# A nanobody against an archaeal RNA-binding protein

The starting design is a nanobody that sets all three CDR loops against helices and neighbouring loops of an RNA-binding protein from a Thermoprotei archaeon.

Target: MRGIRNRNTSREDKYGSNTLIILIKRTWHEPAQVHIGKKGITEELIAEIKRQLKKRRVIKVRILPSCIKVLNMDRREIAKRVAEKCNARLAGVRGYTFVIYKV

Starting nanobody: QVQLVESGGGLVQPGGSLRLSCAASRSILIVYYVGWYRQAPGKERESVASHRWSKSPEYADSVKGRFTISRDNAKNTVYLQMNSLKPEDTAVYYCTTKYGSKGPPSWGQGTQVTVSS

Predicted complex (target, then binder):
């Protein structure tokens, strides 16, 4: 249970800003961990995203075309509101994917 | 598109109470706002209550303290609790919601509220 890898080196502010940046960049190159489909943004989806954030700290989410048809909502607004509901920060939006992380 | 269905309207005596419900066909968890409008015969449709994302509810002056907007995200339902009803509250009440900050809102079909002795 030990300190999982102590990331409090002097050049980071907890993990280190460099460590978080690296995680975000890597996450952009991974398949999305969560997909938002035709059910849209539900309490269950938010709960699943929160679980993933506990495990991975940084995740990529994909907004499927079926979700876009249902919500008729700008993808950047979707990303911002999902991050807010998950108490997470939005790293960015690329096409119909976005990356969020816990501080 | 989201469909909205109002219910709970009816005939009530002055001083009475009604609770309007608005069932949404899709999740309303992240909508830009939910709201209630009303239109009395011969008058323009007017906002009664609204609740924007991350803001406090807002009310028309004529209903402050008597009406309360609320919602149950798990049931995808918006409510309007109407207390101390007056004849002047007689109108067709419409539920409305908007997912994004831009674009047109969605509207329900309306439910009649009649306050009369």
């Amino acid at each position: 249970m030990r300190g999982i890898r102590n990331r409090n080196t002097s050049r980071e502010d907890k993990y280190g800003s460099n460590t978080l940046i690296i995680l975000i960049k890597r996450t952009w190159h991974e398949p999305a961990q969560v997909h938002i489909g035709k059910k849209g943004i539900t309490e269950e989806l938010i709960a699943e995203i929160k679980r993933q954030l506990k495990k991975r700290r940084v995740i990529k989410v994909r907004i499927l075309p079926s979700c876009i048809k249902v919500l008729n909502m700008d993808r950047r607004e979707i990303a911002k509101r999902v991050a807010e509901k998950c108490n997470a920060r939005l790293a960015g939006v690329r096409g119909y994917t976005f990356v969020i992380y816990k501080v | 598109q989201v469909q909205l269905v109002e219910s709970g309207g009816g005939l009530v005596q002055p001083g009475g109470s009604l609770r309007l419900s608005c069932a949404a066909s899709r999740s309303i968890l992240i909508v830009y706002y939910v709201g209630w409008y009303r239109q009395a015969p011969g008058k323009e449709r007017e906002s009664v209550a609204s609740h924007r994302w991350s803001k406090s509810p807002e009310y028309a002056d004529s209903v402050k303290g008597r009406f309360t907007i609320s919602r149950d995200n798990a049931k995808n339902t918006v409510y309007l609790q109407m207390n101390s009803l007056k004849p002047e509250d007689t109108a067709v009440y419409y539920c409305t919601t908007k997912y994004g900050s831009k674009g047109p809102p969605s509207w329900g079909q309306g439910t009649q509220v009649t306050v009369s002795s």

All structures here are computed, and every shift in binding is a model's judgement of them rather than a measurement. Numbering is sequential along each chain, with no antibody scheme.

CDR1 lies across the target's Ile41 and Arg81, CDR2 meets its Glu84 and Lys85, and CDR3 reaches its Leu71, Met73 and Glu77. Every change is to the nanobody, and the starting design serves as the current lead until a variant improves on it.

## p.Arg26Tyr, p.Val31Ile, p.Ser54Thr

In CDR1, Arg26 rests on target Val70 and Val31 grazes Arg81; in CDR2, Ser54 hydrogen-bonds to Glu84. This variant's predicted binding is on par with the start, which stays the lead. Tyr26 spreads over target residues 38–40, Val70 and Leu71, adding hydrogen bonds to the backbone, while Thr54 lets go of Glu84. Gain and loss may cancel.

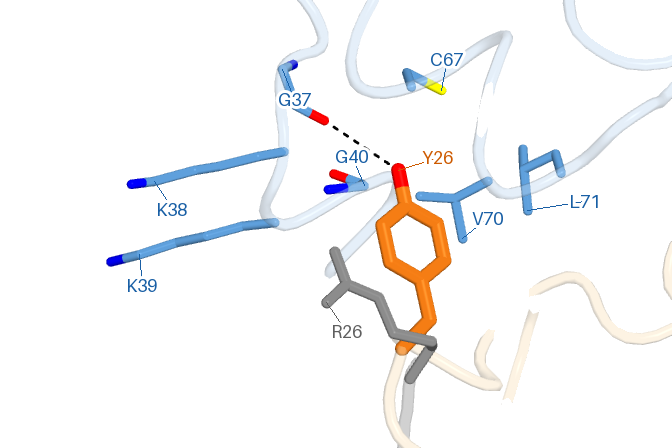
p.Arg26Tyr beside target Lys39, Val70 and Leu71, with the old side chain gray, the new orange and target residues blue. The close-ups each come from a single predicted structure, whose polar contacts are dashed; the text follows the consensus of the predictions, so the two can differ.

## p.Leu29Gly, p.Ile30Glu, p.Tyr32Phe, p.Ser101Asn

Leu29 covers target Ile41, Thr42, Glu43 and Lys85, and Ile30 sits among Ile41, Met73 and Arg81. Tyr32 leans on Arg81, while Ser101 in CDR3 hydrogen-bonds to Glu77. These changes greatly weaken predicted binding, leaving no reliable pose. Removing one hydrophobic side chain and charging its neighbour plausibly undoes the central packing.

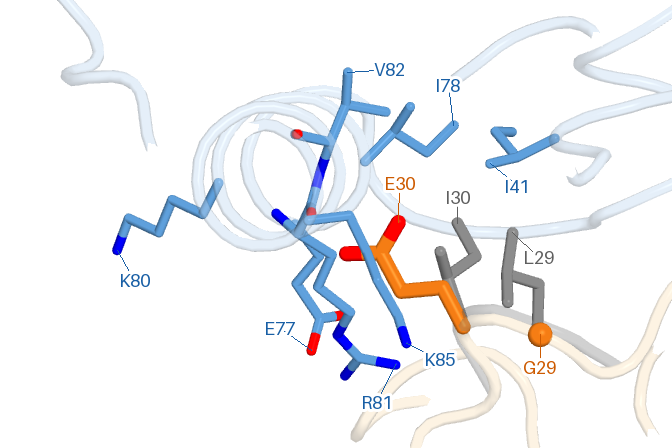
p.Ile30Glu and p.Leu29Gly laid onto the earlier pose, near target Ile41, Arg81 and Lys85.

## p.Tyr32Gln, p.Tyr99Phe

Tyr32 lies against target Arg81, and Tyr99 in CDR3 against Leu71 and Met73. The model expects binding to rise, making this the current lead. Gln32 hydrogen-bonds to Arg81, Phe99 keeps the tyrosine's contacts, and the nanobody's framework Asn73 meets target Glu43. An amide may suit the guanidinium better than a ring does.

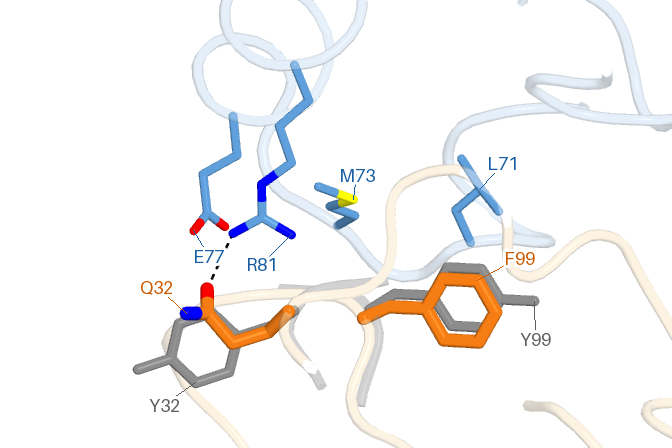
p.Tyr99Phe and p.Tyr32Gln with target Leu71, Met73 and Arg81.

## p.Ser27Ala, p.Ser101Pro

Ser27 hydrogen-bonds to the backbone of target Ile41, and Ser101 to Glu77. Predicted binding is far weaker than the lead's, and the model cannot place the nanobody with confidence. Both hydroxyls disappear, and proline also lacks a backbone NH, so polar anchors in both loops are probably lost.

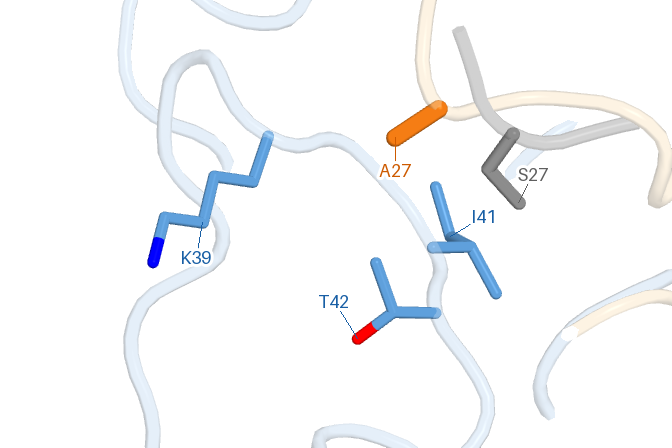
p.Ser27Ala superposed on the earlier pose, beside target Lys39, Ile41 and Thr42.

## p.Ile30Gln, p.Val31Phe

Ile30 nestles against target Ile41, Met73 and Arg81, which Val31 only brushes. The pair sharply weakens modelled binding, and no dependable pose emerges. A polar amide likely fits this greasy patch poorly, though the bulky phenylalanine could also be responsible.

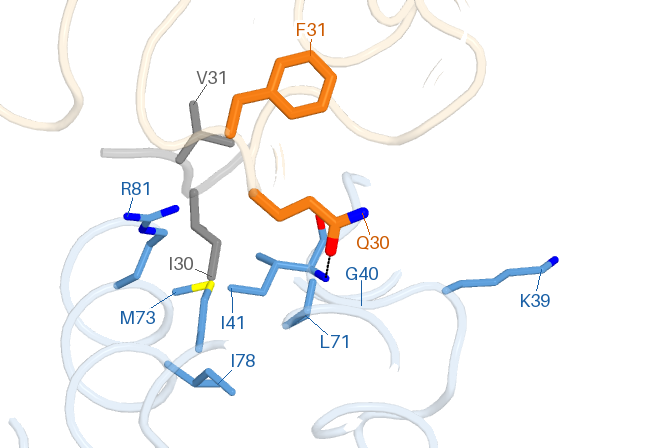
p.Ile30Gln and p.Val31Phe near target Ile41, Met73 and Arg81.

## p.Gln32Tyr, p.Lys102Arg

Gln32 hydrogen-bonds to target Arg81; Lys102 in CDR3 has no lasting partner. Binding is expected to fall, so the lead stands. Tyr32 returns to simple packing and Arg102 remains unengaged, which supports the idea that the hydrogen bond from position 32 is useful.

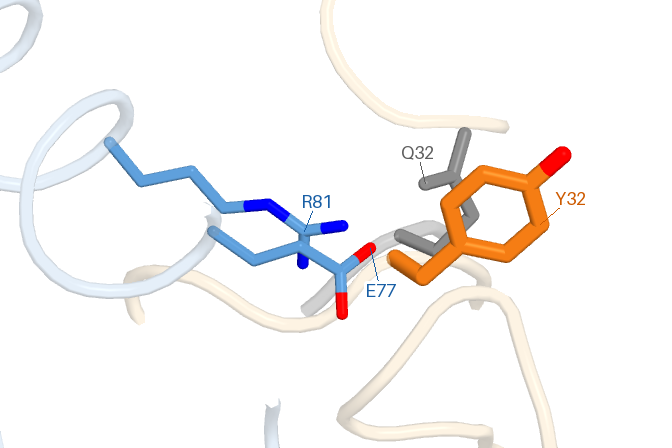
p.Gln32Tyr with target Glu77 and Arg81.

## p.Ser54Asn, p.Gly100Arg

Ser54 bonds to target Glu84, and Gly100 in CDR3 skims Met73 and Glu77. Computed binding is much weaker than the lead's, with the pose uncertain. An arginine may not fit where glycine lets the loop approach closely, but the changes are not tested separately.

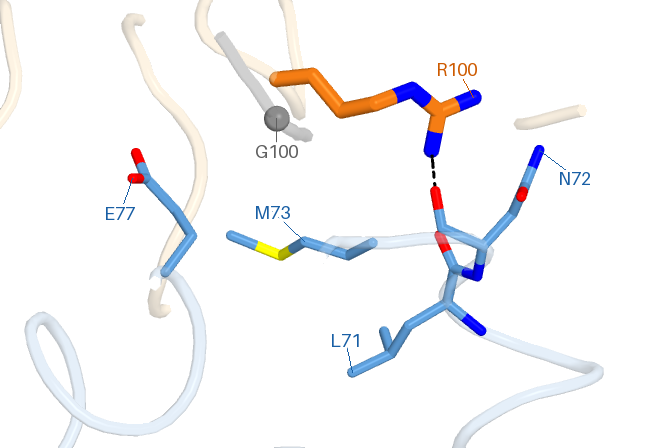
p.Gly100Arg near target Asn72, Met73 and Glu77.

## p.Ile30Val, p.Trp53His, p.Ser54His, p.Ser101Arg

Ile30 touches target Ile41, Met73 and Arg81. Trp53 in CDR2 covers Arg81, Glu84 and Lys85, Ser54 bonds to Glu84, and Ser101 to Glu77. The set weakens predicted binding and is dropped.

Both histidines hydrogen-bond to Glu84, but Val30 loses Met73, and Gln32 and Phe99 lose their bonds to Arg81. Arg101 holds Glu77 by packing and its backbone bond, and approaches the like-charged target Lys80. Thinner packing and repulsion may outweigh the new polar contacts.

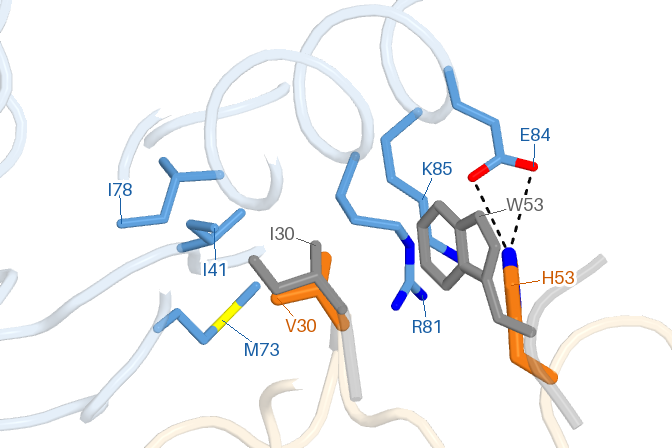
p.Ile30Val and p.Trp53His among target Ile41, Met73, Arg81 and Glu84.

## p.Ile30Phe, p.Trp53Phe, p.Ser54Gly, p.Tyr99 restored by p.Phe99Tyr

Ile30, Trp53 and Phe99 all contact target Arg81, while Ser54 bonds to Glu84. The model expects binding to fall steeply and finds no convincing pose. Tyr99 was accommodated at the start, so crowding at position 30 or the smaller ring at 53 seems a likelier cause.

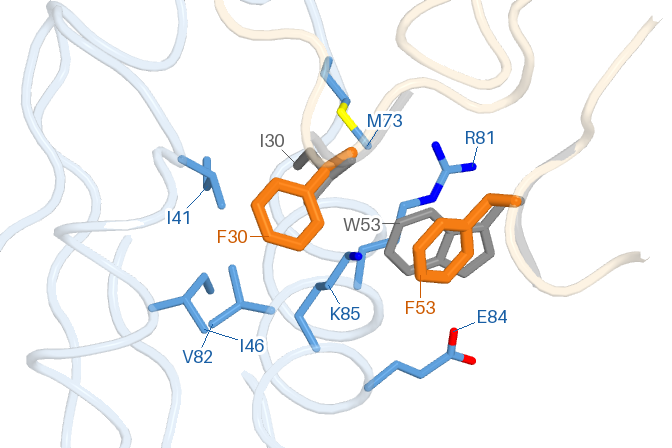
p.Ile30Phe and p.Trp53Phe overlaid on the earlier pose, near target Ile41, Arg81 and Glu84.

## p.Ser101Thr, p.Gly103Tyr

Ser101 holds target Glu77 through backbone and side chain; Gly103 in CDR3 makes no steady contact. Predicted binding is stronger, and this becomes the current lead. Thr101 preserves the hydrogen bonding, Tyr103 settles on target Asn72 and Met73, and Phe99 shifts from Leu71 to Asn72. The added aromatic surface probably helps.

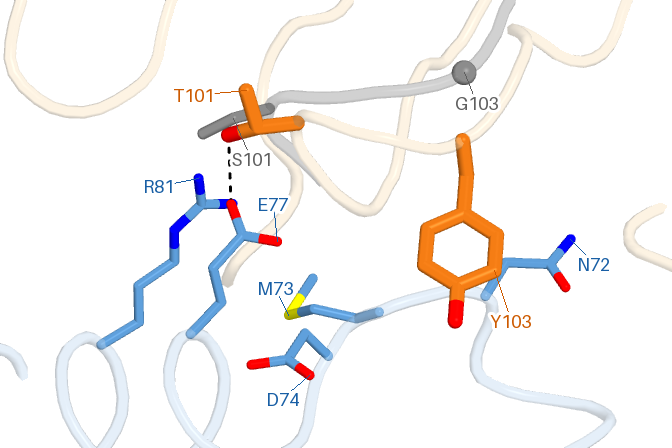
p.Ser101Thr and p.Gly103Tyr with target Asn72, Met73 and Glu77.

## p.Ser54Arg, p.Tyr103Pro

Ser54 now only grazes target Glu84, while Tyr103 covers Asn72 and Met73. These changes severely weaken modelled binding, and the docking becomes unreliable. Since glycine at 103 was tolerated, losing the ring seems insufficient explanation; proline may distort CDR3, or Arg54 may repel the target's nearby basic residues.

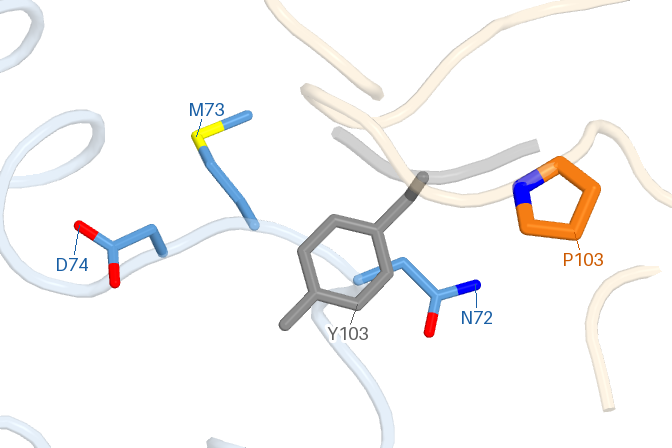
p.Tyr103Pro placed on the earlier pose, beside target Asn72, Met73 and Asp74.

## p.Val31Ala, p.Lys55Arg

Val31 lightly brushes target Met73 and Arg81, and Lys55 in CDR2 has no stable partner. The model expects binding to hold, and the lead is unchanged. Ala31 and Arg55 remain just as peripheral, which likely explains the indifference.

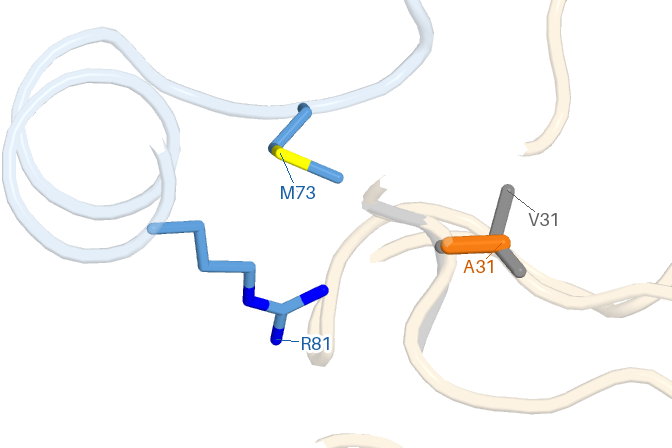
p.Val31Ala near target Met73 and Arg81.

## p.Ile30Leu, p.Phe99Leu, p.Thr101Ala, p.Tyr103Phe

Ile30, Phe99 and Tyr103 surround target Met73, and Thr101 bonds to Glu77. This variant's predicted binding is far below the lead's, without a trustworthy pose. The swaps look mild, but together they reshape the packing around Met73 and remove the hydroxyl facing Glu77, perhaps too much at once.

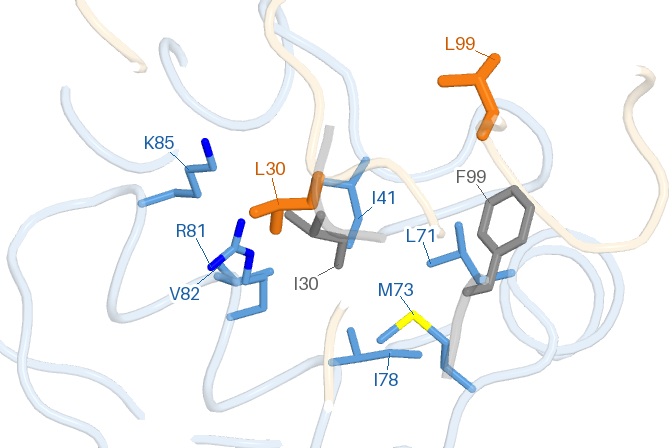
p.Ile30Leu and p.Phe99Leu among target Ile41, Leu71, Met73 and Arg81.

## p.Leu29His, p.Ile30Asp, p.Ser54Leu, p.Thr101Ile

Leu29 and Ile30 flank target Ile41, Ser54 skims Glu84, and Thr101 bonds to Glu77. The combination drastically weakens computed binding, and no pose is secure. It puts polar groups on hydrophobic surface and hydrocarbons beside carboxylates, a likely mismatch on both counts.

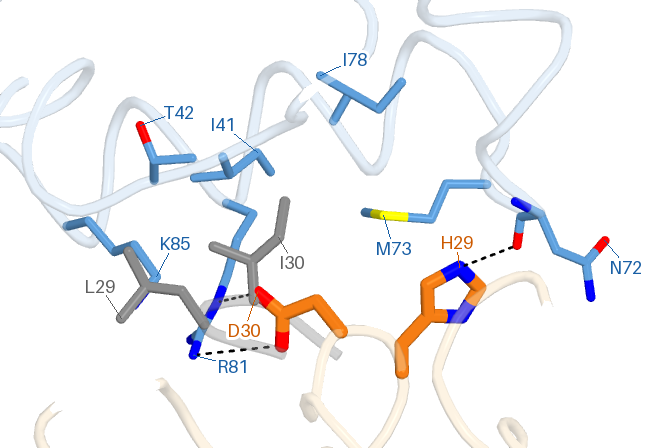
p.Ile30Asp and p.Leu29His near target Ile41, Arg81 and Lys85.

## p.Ser27Glu, p.Leu29Trp

Ser27 bonds to the backbone of target Ile41, and Leu29 fits against Ile41, Thr42, Glu43 and Lys85. Binding is expected to drop heavily, with the placement left in doubt. Both replacements may be too large, and glutamate cannot donate a hydrogen bond as serine can.

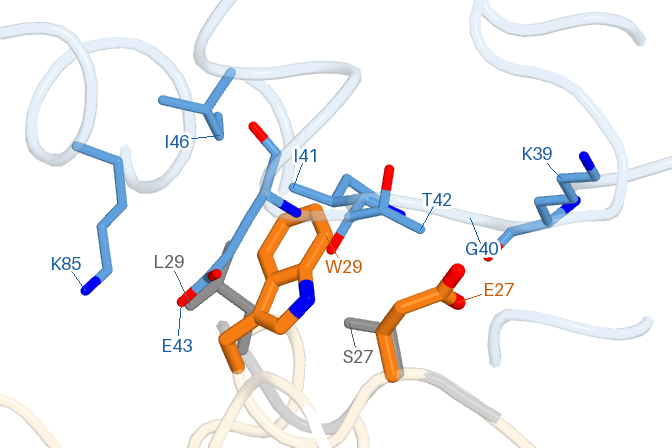
p.Leu29Trp and p.Ser27Glu mapped onto the earlier pose, near target Ile41, Thr42 and Glu43.

## p.Arg26Met, p.Val31Ala, p.Lys98Gln

Arg26 now hydrogen-bonds to the backbone of target Val70, Val31 brushes Met73 and Arg81, and Lys98 in CDR3 has no regular contact. Predicted binding is stronger, giving a new lead.

Met26 lies on target Lys39, Val70 and Leu71, and Ser27 gains a backbone bond with Lys39. Phe99 returns to Leu71, giving up Asn72 and its bond to Arg81. Ala31 looked neutral earlier, so methionine's packing is a plausible contributor, as is shedding positive charge against a basic target.

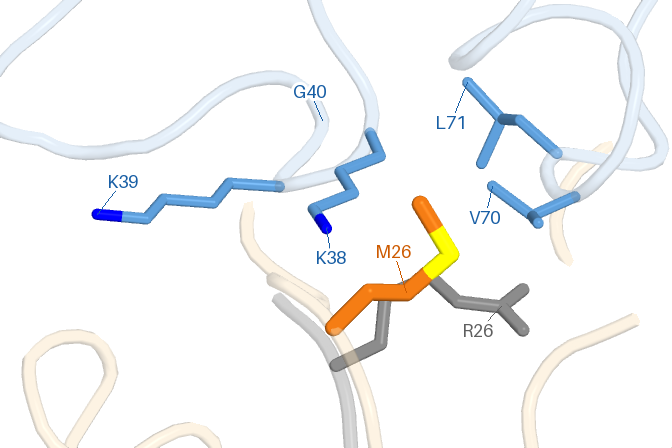
p.Arg26Met with target Lys39, Val70 and Leu71.

## p.Gln32Glu, p.Tyr33Leu, p.Ser54Gly, p.Lys55Arg

Gln32 hydrogen-bonds to target Arg81 and Ser54 to Glu84, while Tyr33 in CDR1 and Lys55 make no persistent contact. These changes strengthen predicted binding and are carried forward.

Glu32 forms a salt bridge with Arg81, and Ile30 additionally reaches target Ile78. Gly54 and Trp53 make no hydrogen bond to Glu84, and Leu29 leaves Thr42. The charge pairing probably outweighs those losses, although no variant isolates it.

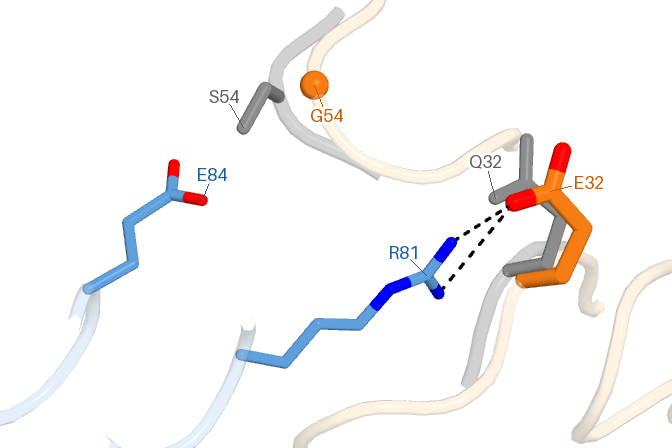
p.Gln32Glu and p.Ser54Gly with target Arg81 and Glu84.

## The resulting design

That last variant is the best overall, with a confidently modelled interface and predicted binding far stronger than the start. It carries p.Arg26Met, p.Val31Ala, p.Tyr32Glu, p.Tyr33Leu, p.Ser54Gly, p.Lys55Arg, p.Lys98Gln, p.Tyr99Phe, p.Ser101Thr and p.Gly103Tyr.

Final nanobody: QVQLVESGGGLVQPGGSLRLSCAASMSILIAELVGWYRQAPGKERESVASHRWGRSPEYADSVKGRFTISRDNAKNTVYLQMNSLKPEDTAVYYCTTQFGTKYPPSWGQGTQVTVSS

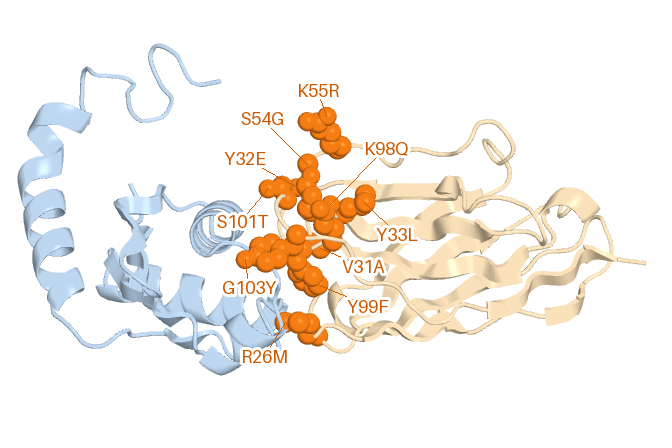
The final complex, with the target pale blue, the nanobody pale orange and side chains differing from the start as orange spheres.

## What this target wants

The predictions favor an aliphatic centre, with the nanobody's Leu29 and Ile30 on target Ile41, and hydrophobic packing around it: Met26 on Val70 and Leu71, Phe99 and Tyr103 on Met73, and Trp53 along Arg81, Glu84 and Lys85.

They also favor a hydrogen-bond acceptor at 32, apparently best as a carboxylate facing target Arg81, and small hydroxyl side chains at 27 and 101 for the target's Ile41 backbone and Glu77. Gly100 lies close, with its backbone bonded to target Asn72. Hydrogen bonds to Glu84 appear dispensable, and positions 31 and 55 accept conservative swaps.

What to avoid is less certain, because changes always come in groups. Still, every variant replacing Leu29 or Ile30, removing the hydroxyl at 27 or 101, enlarging Gly100 or putting proline into CDR3 is predicted to bind more weakly.